# Side-chain changes in a minibinder against mannitol-specific phosphotransferase enzyme IIA

The target is the mannitol-specific phosphotransferase enzyme IIA component.

Target sequence: MSNVLEPAQIRVGGIASSVEEAIAEAAGILVAAGAVTPEYQGYMLEREKSVSTYMGNLLAIPHGTNEGKDTILDSALSFVRYDAPIDWAGNEVRFVVGIAGKDGGHLEILSKIAIIFSDDDEVQKLLDAPDAEALYALLAEVNEA

Starting binder sequence: QREEEESEKEEEEEEEEELREEEERLERMFSRMLFSMMVSGGFTPSERREAERLFKKALKRARDKLERRRRRRRRRQ

All structures and outcomes here are computed predictions, not experimental measurements.

## Ala58→Leu/Arg61→Ala

The predicted verdict on Ala58→Leu/Arg61→Ala is an equivalent binder, so the starting design remains the current lead. On the binder's second helix, the larger Leu58 reaches target Glu108 and Ser111, while Ala61 gives up only marginal contacts. Binder Met33 loses target Leu110 and binder Leu54 loses target Glu108, which may cancel the new packing.

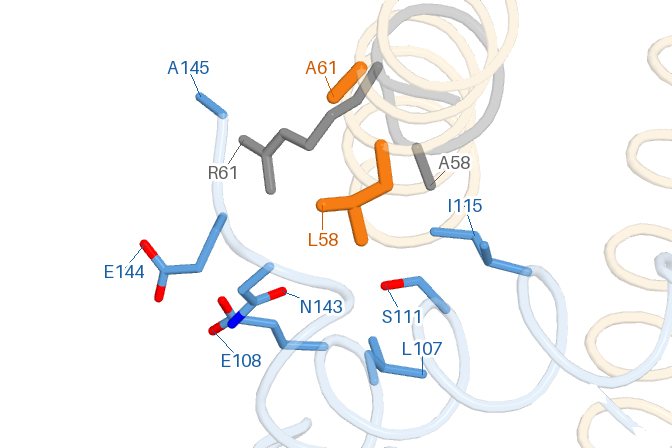
Ala58→Leu/Arg61→Ala, with old side chains in gray, new ones in orange and target residues, including Glu108, Ser111 and Glu144, in blue. In every panel, a dashed line is a polar contact in that particular model; the discussion ignores those that don't recur across predictions.

## Glu22→Asn/Met29→Leu/Val39→Ile

Glu22→Asn/Met29→Leu/Val39→Ile, compared with the current lead, is predicted to preserve affinity and is not kept. These first-helix changes largely reproduce existing contacts. Leu29 still lies against target Met55, Ala114 and Phe117 and adds Ser118, which binder Asn22 only grazes. Binder Ile39 retains target Arg47 and Val51.

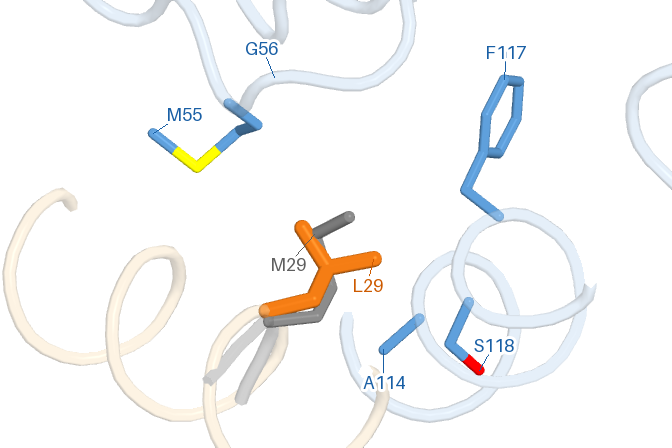
Met29→Leu beside target Met55, Ala114, Phe117 and Ser118.

## Arg32→Thr/Ala51→Gln/Leu54→Trp/Arg69→Tyr

Arg32→Thr/Ala51→Gln/Leu54→Trp/Arg69→Tyr is modelled as a large loss for binding and is discarded. The variant cannot be placed reliably on the target. In the current lead, Ala51 and Leu54 meet target Leu107, Arg32 rests on target Met55, and Arg69 pairs with target Asp119. Crowding and a lost salt bridge are plausible causes.

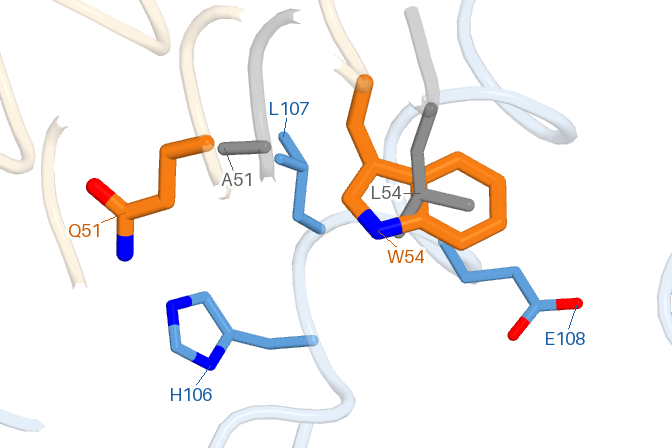
Ala51→Gln/Leu54→Trp near target His106, Leu107 and Glu108.

## Met37→Gln/Val39→Ala/Ser40→Leu

For Met37→Gln/Val39→Ala/Ser40→Leu, the computed verdict is a severely impaired binder, and the lead stands. No dependable bound structure emerges. Leucine cannot replace the side-chain hydrogen bonds from binder Ser40 to target Arg47 and His63, and the other changes reduce hydrophobic surface late in the first helix. Any of these could contribute.

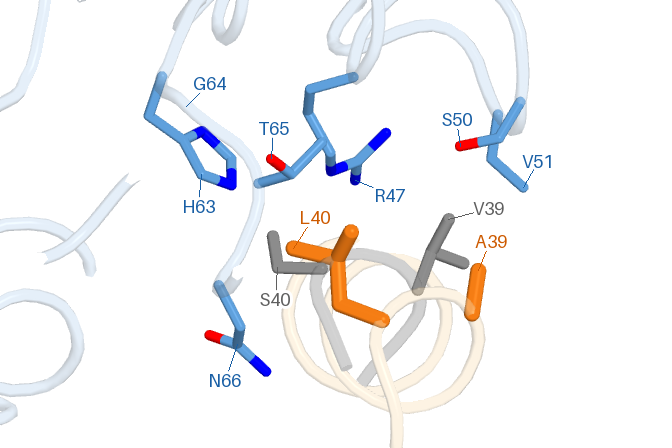
Val39→Ala/Ser40→Leu near target Arg47, Val51, His63 and Asn66.

## Arg32→Tyr/Met33→Phe/Ser40→Gln/Leu54→Val

Arg32→Tyr/Met33→Phe/Ser40→Gln/Leu54→Val is predicted to reduce affinity sharply and is dropped. Its docking is uncertain. The lead's flexible Met33 fits among target Met55, Ile61, Leu110, Ile113 and Ala114, where a rigid ring might not, although replacing binder Ser40 is an equally plausible cause.

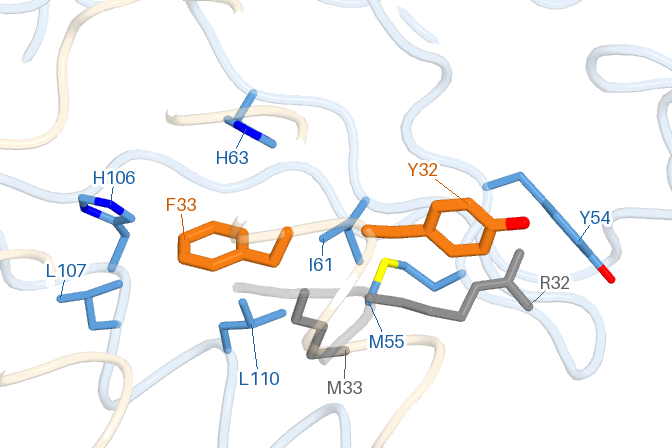
Arg32→Tyr/Met33→Phe with target Met55, Ile61 and Leu110.

## Phe30→Met/Phe35→Lys

Phe30→Met/Phe35→Lys is binding-neutral in the prediction, leaving the lead unchanged. Binder Met30 covers target Ser111 and Ala114 as phenylalanine does. Binder Lys35 lets go of target Val51, and binder Arg69 loses its salt bridge to target Asp119, suggesting that neither contact is essential.

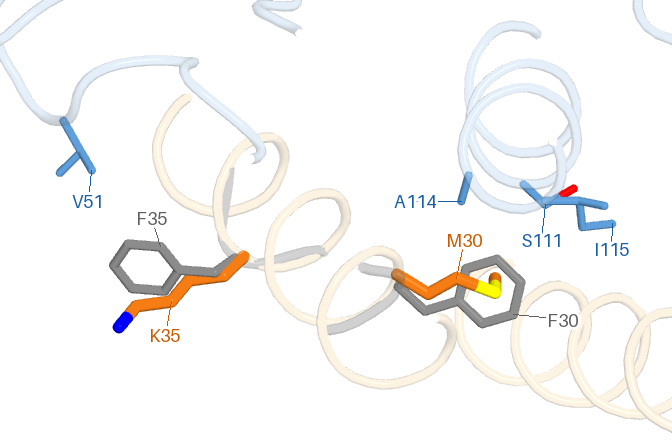
Phe30→Met/Phe35→Lys with target Val51, Ser111 and Ala114.

## Val39→Ile/Gly41→Tyr

The Val39→Ile/Gly41→Tyr variant is modelled as an improved binder and becomes the current lead. At the end of the first helix, Gly41 only skims target Asn66. Tyrosine lays its ring against target Asn66 and His106 and hydrogen-bonds to the backbone of Gly64. Binder Met37 also gains target Ile99. Since Ile39 keeps valine's partners and appears in an earlier neutral round, tyrosine is the likelier contributor, though it is not tested alone.

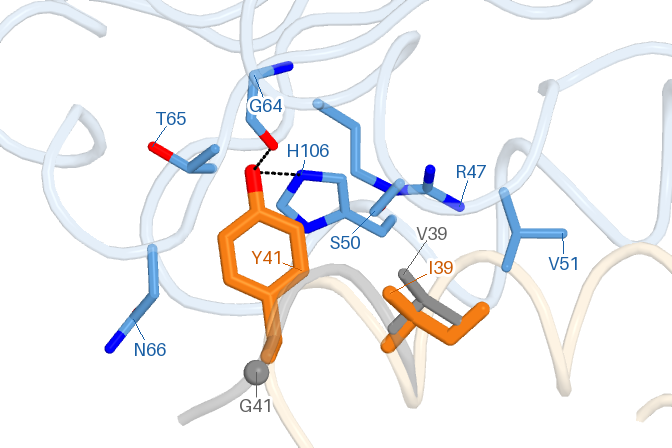
Val39→Ile/Gly41→Tyr with target Arg47, Val51, Gly64, Asn66 and His106.

## Met33→Phe/Ser40→Asn/Arg61→Trp

Against the current lead, Met33→Phe/Ser40→Asn/Arg61→Trp is expected to reduce affinity greatly and is rejected. The binder again has no trustworthy placement. Besides altering two closely engaged first-helix residues, this round removes the charge with which the lead's Arg61 now pairs with target Glu141 and Glu144.

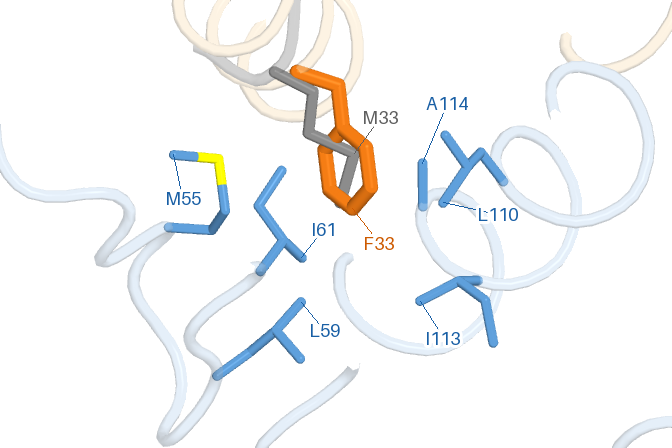
Met33→Phe among target Met55, Ile61, Leu110, Ile113 and Ala114.

## Phe30→Leu/Arg32→Val

Phe30→Leu/Arg32→Val is a large predicted loss for binding and is not adopted. Binder Leu30 no longer reaches target Leu110, and binder Val32 touches target Met55 without arginine's hydrogen bond to its backbone. Valine also suits helices poorly. Among other shifts, binder Glu22 approaches the like-charged target Asp119, which may add to the cost.

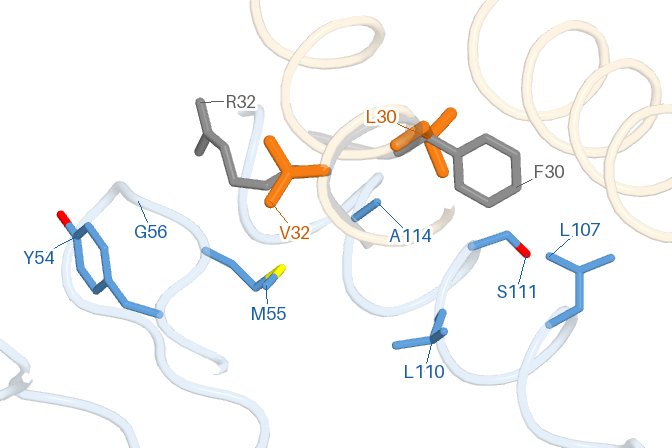
Phe30→Leu/Arg32→Val with target Met55, Leu110, Ser111 and Ala114.

## Leu26→Val/Met37→Thr/Glu50→Lys/Arg61→Met

The modelled verdict on Leu26→Val/Met37→Thr/Glu50→Lys/Arg61→Met is an equivalent binder, and the lead stays. Val26 loses target Ala114 and Ile115, while Thr37 exchanges target His63, Ile99, His106 and Leu110 for Leu107. Binder Lys50 disengages, and binder Met61 trades salt bridges for packing against target Ile115. The contacts do not explain why so much loss is tolerated.

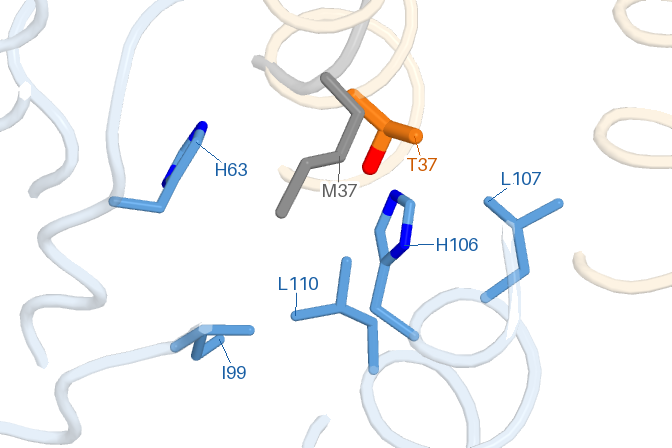
Met37→Thr with target His63, Ile99, His106, Leu107 and Leu110.

## Ile39→Met/Lys57→Gly

Ile39→Met/Lys57→Gly is predicted to lower affinity relative to the current lead and is set aside. Binder Met39 keeps target Val51 but loses Arg47. Binder Lys57 has little contact to lose, but glycine may destabilize the second helix, so either change could be responsible.

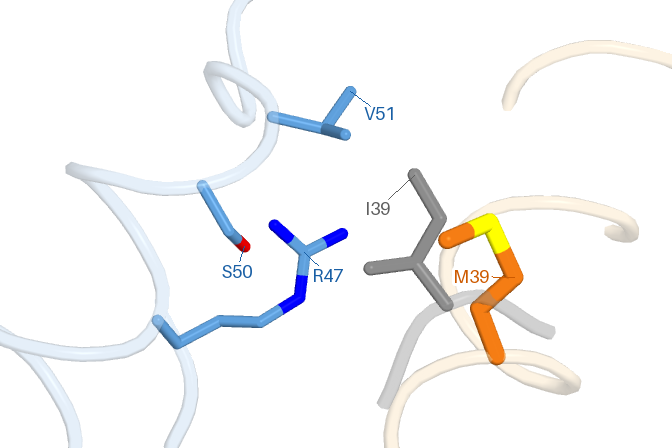
Ile39→Met beside target Arg47, Ser50 and Val51.

## Glu22→Asn/Met29→Leu/Phe30→Tyr/Lys57→Trp

Glu22→Asn/Met29→Leu/Phe30→Tyr/Lys57→Trp is a computed gain for binding, and all four changes carry forward. Asn22 hydrogen-bonds to the backbone of target Ser118, Leu29 adds packing on that serine, and Tyr30 preserves the aromatic contacts. On the second helix, the broad Trp57 ring covers target Lys112 and Ile115. Nearby, binder Arg61 gains target Ile115 and binder Lys65 pairs with target Glu141. The earlier neutral round containing Asn22 and Leu29 points tentatively to Trp57 or Tyr30.

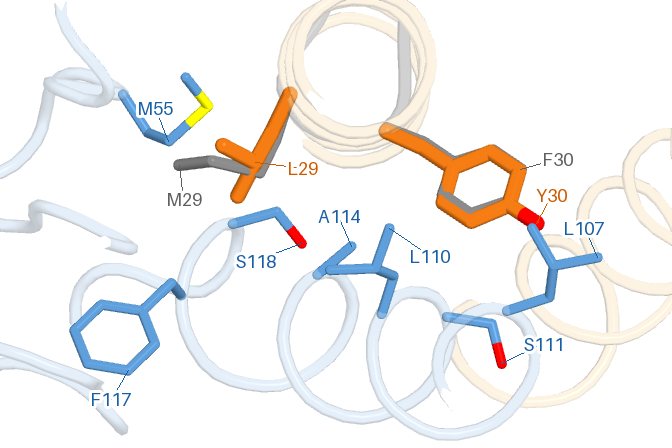
Met29→Leu/Phe30→Tyr with target Met55, Leu110, Ala114, Phe117 and Ser118.

## Arg32→Tyr/Leu34→Ile/Ser36→Gln/Glu47→Gln

Arg32→Tyr/Leu34→Ile/Ser36→Gln/Glu47→Gln yields a predicted impaired binder and is not retained. Binder positions 34 and 47 remain peripheral. Gln36 reaches target Ser52, Thr53 and Met55 but loses serine's main-chain hydrogen bonds, and Tyr32 loses the bond to target Met55. Binder Tyr30, Met33 and Met37 all shed packing, suggesting that the bulkier replacements unseat the first helix.

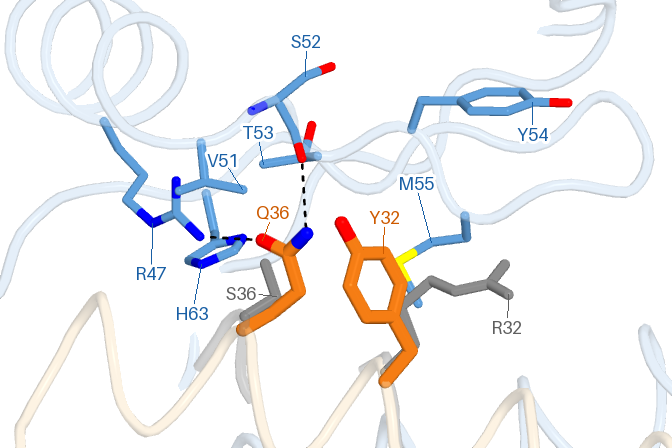
Arg32→Tyr/Ser36→Gln with target Arg47, Ser52, Thr53, Met55 and His63.

## Glu6→Arg/Arg25→Thr/Trp57→Arg

Glu6→Arg/Arg25→Thr/Trp57→Arg is expected to reduce affinity, so the current lead holds. Binder position 6 has no lasting target contact, and Thr25 touches target Ser118 without arginine's hydrogen bond. Binder Arg57 pairs with target Glu108 but sits near the positive target Lys112. Repulsion and lost tryptophan packing may outweigh that salt bridge.

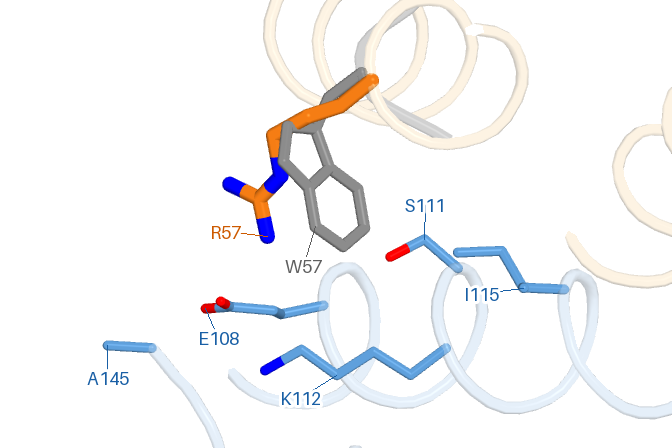
Trp57→Arg near target Glu108, Lys112 and Ile115.

## Arg25→Gln/Met37→Gln

Arg25→Gln/Met37→Gln is a large modelled loss for binding and is discarded. Gln25 keeps arginine's contacts, which directs suspicion to binder Gln37. It hydrogen-bonds to target His106 but abandons His63, Ile99 and Leu110. Because threonine is tolerated here in another combination, lost packing alone seems insufficient, and partly burying a polar amide may be the greater cost.

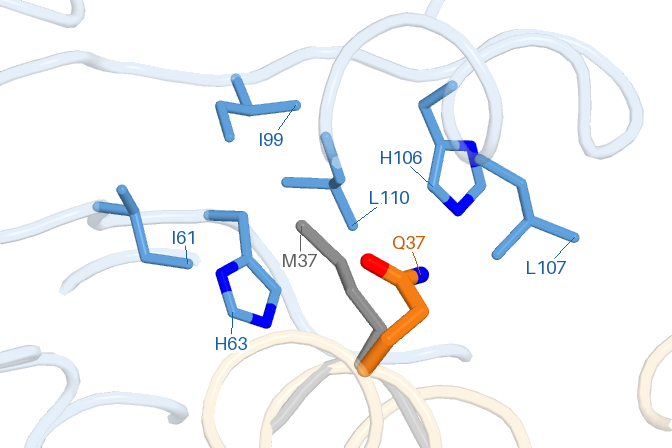
Met37→Gln among target His63, Ile99, His106 and Leu110.

## Leu34→Val/Ala62→Val/Arg69→Lys

The computed verdict on Leu34→Val/Ala62→Val/Arg69→Lys is an improved binder, which becomes the current lead. Val62 fits against target Ile115, which alanine hardly reaches. Binder Val34 stays peripheral, and binder Lys69 pairs with target Asp119 but here loses Asp121. Added hydrophobic contact may explain the gain, alongside a new hydrogen bond from binder Asn22 to target Ser118 and packing of binder Ala51 on target Leu107.

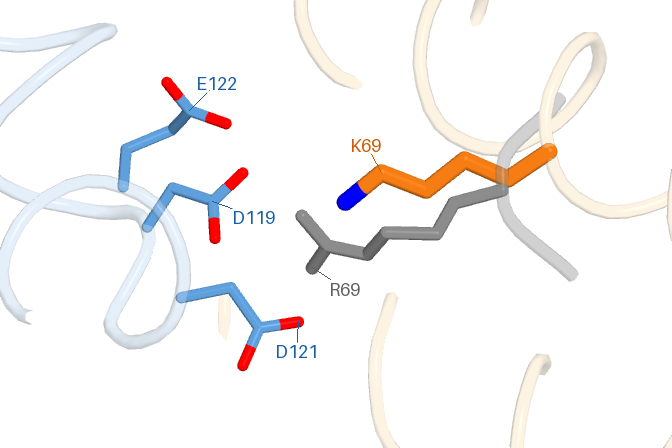
Arg69→Lys near target Asp119, Asp121 and Glu122.

## Arg25→Thr/Phe43→Leu

Arg25→Thr/Phe43→Leu, compared with the current lead, is predicted to enhance affinity and is adopted. The direct contacts do not explain this. Thr25 forfeits a hydrogen bond to target Ser118 and a salt bridge to target Asp120, while Leu43, in the binder's loop, leaves target Leu107. The benefit may be indirect, as binder Tyr30 now hydrogen-bonds to that target leucine's backbone.

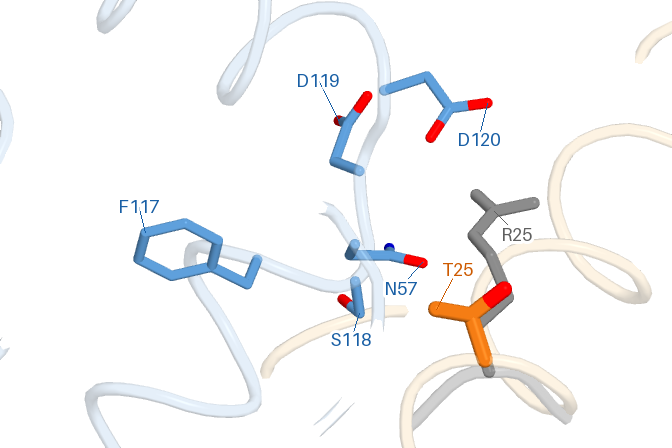
Arg25→Thr beside target Ser118, Asp119 and Asp120.

## Leu29→Ile/Ser40→Val/Leu54→Phe/Ala58→Thr

Leu29→Ile/Ser40→Val/Leu54→Phe/Ala58→Thr is a severe predicted loss for binding and is rejected. No reliable complex is obtained. Valine removes the binder's Ser40 hydroxyl, phenylalanine may crowd target Leu107 and Glu108, and the three β-branched replacements could weaken the helices.

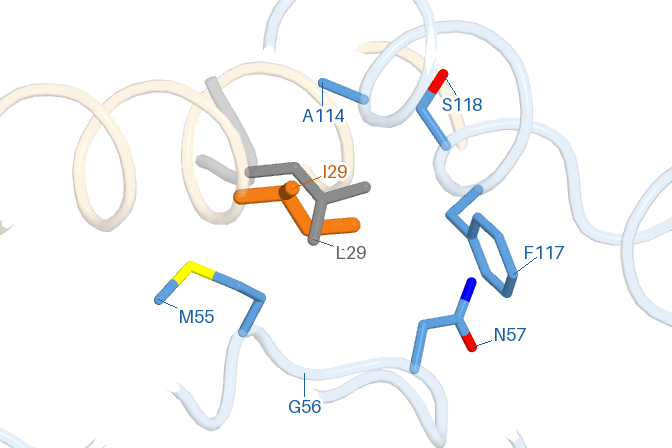
Leu29→Ile near target Met55, Ala114 and Phe117.

## What the target wants from a binder

The best design is the lead established by Arg25→Thr/Phe43→Leu. It has a confidently modelled interface and is predicted to bind far better than the starting design.

Final binder sequence: QREEEESEKEEEEEEEEELRENEETLERLYSRMVFSMMISYGLTPSERREAERLFKWALKRVRDKLERKRRRRRRRQ

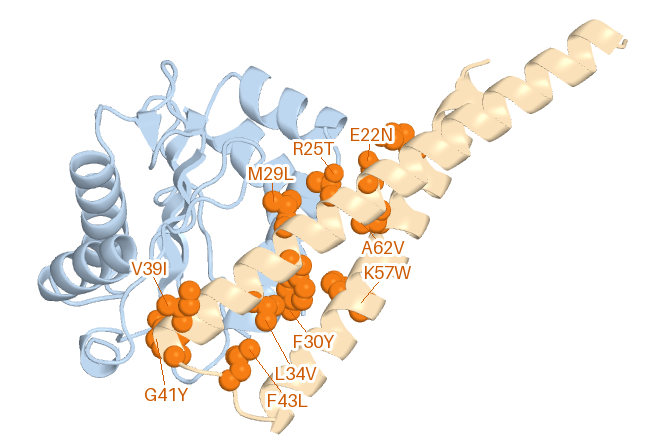
The final complex, with the target in pale blue, the binder in pale orange and side chains that differ from the start as orange spheres.

The predictions favor a first helix with a hydrophobic centre. Binder Met33 sits among target Met55, Ile61, Leu110, Ile113 and Ala114, supported by binder Leu26, Leu29, Tyr30 and Met37. Around this centre, binder Arg32 bonds to the backbone of target Met55, and the small binder residues Ser36 and Ser40 bond to target Arg47, with Ser40 also engaging target His63 and Asn66. Binder position 39 suits valine or isoleucine, and tyrosine at 41 extends the interface across the target loop around Gly64.

On the second helix, the favored designs keep Leu54 against target Leu107 and surround target Ile115 with nonpolar surface, notably from binder Trp57 and Val62. Basic binder residues at 61, 65 and 69 complement target Glu141, Glu144, Asp119 and Asp121, although individual salt bridges appear dispensable.

The predictions disfavor every tested combination that replaces binder Arg32, Met33, Ser40 or Leu54, as well as those placing glutamine at 37 or glycine or arginine at 57. Because these changes always occur with others, the individual preferences remain inferences.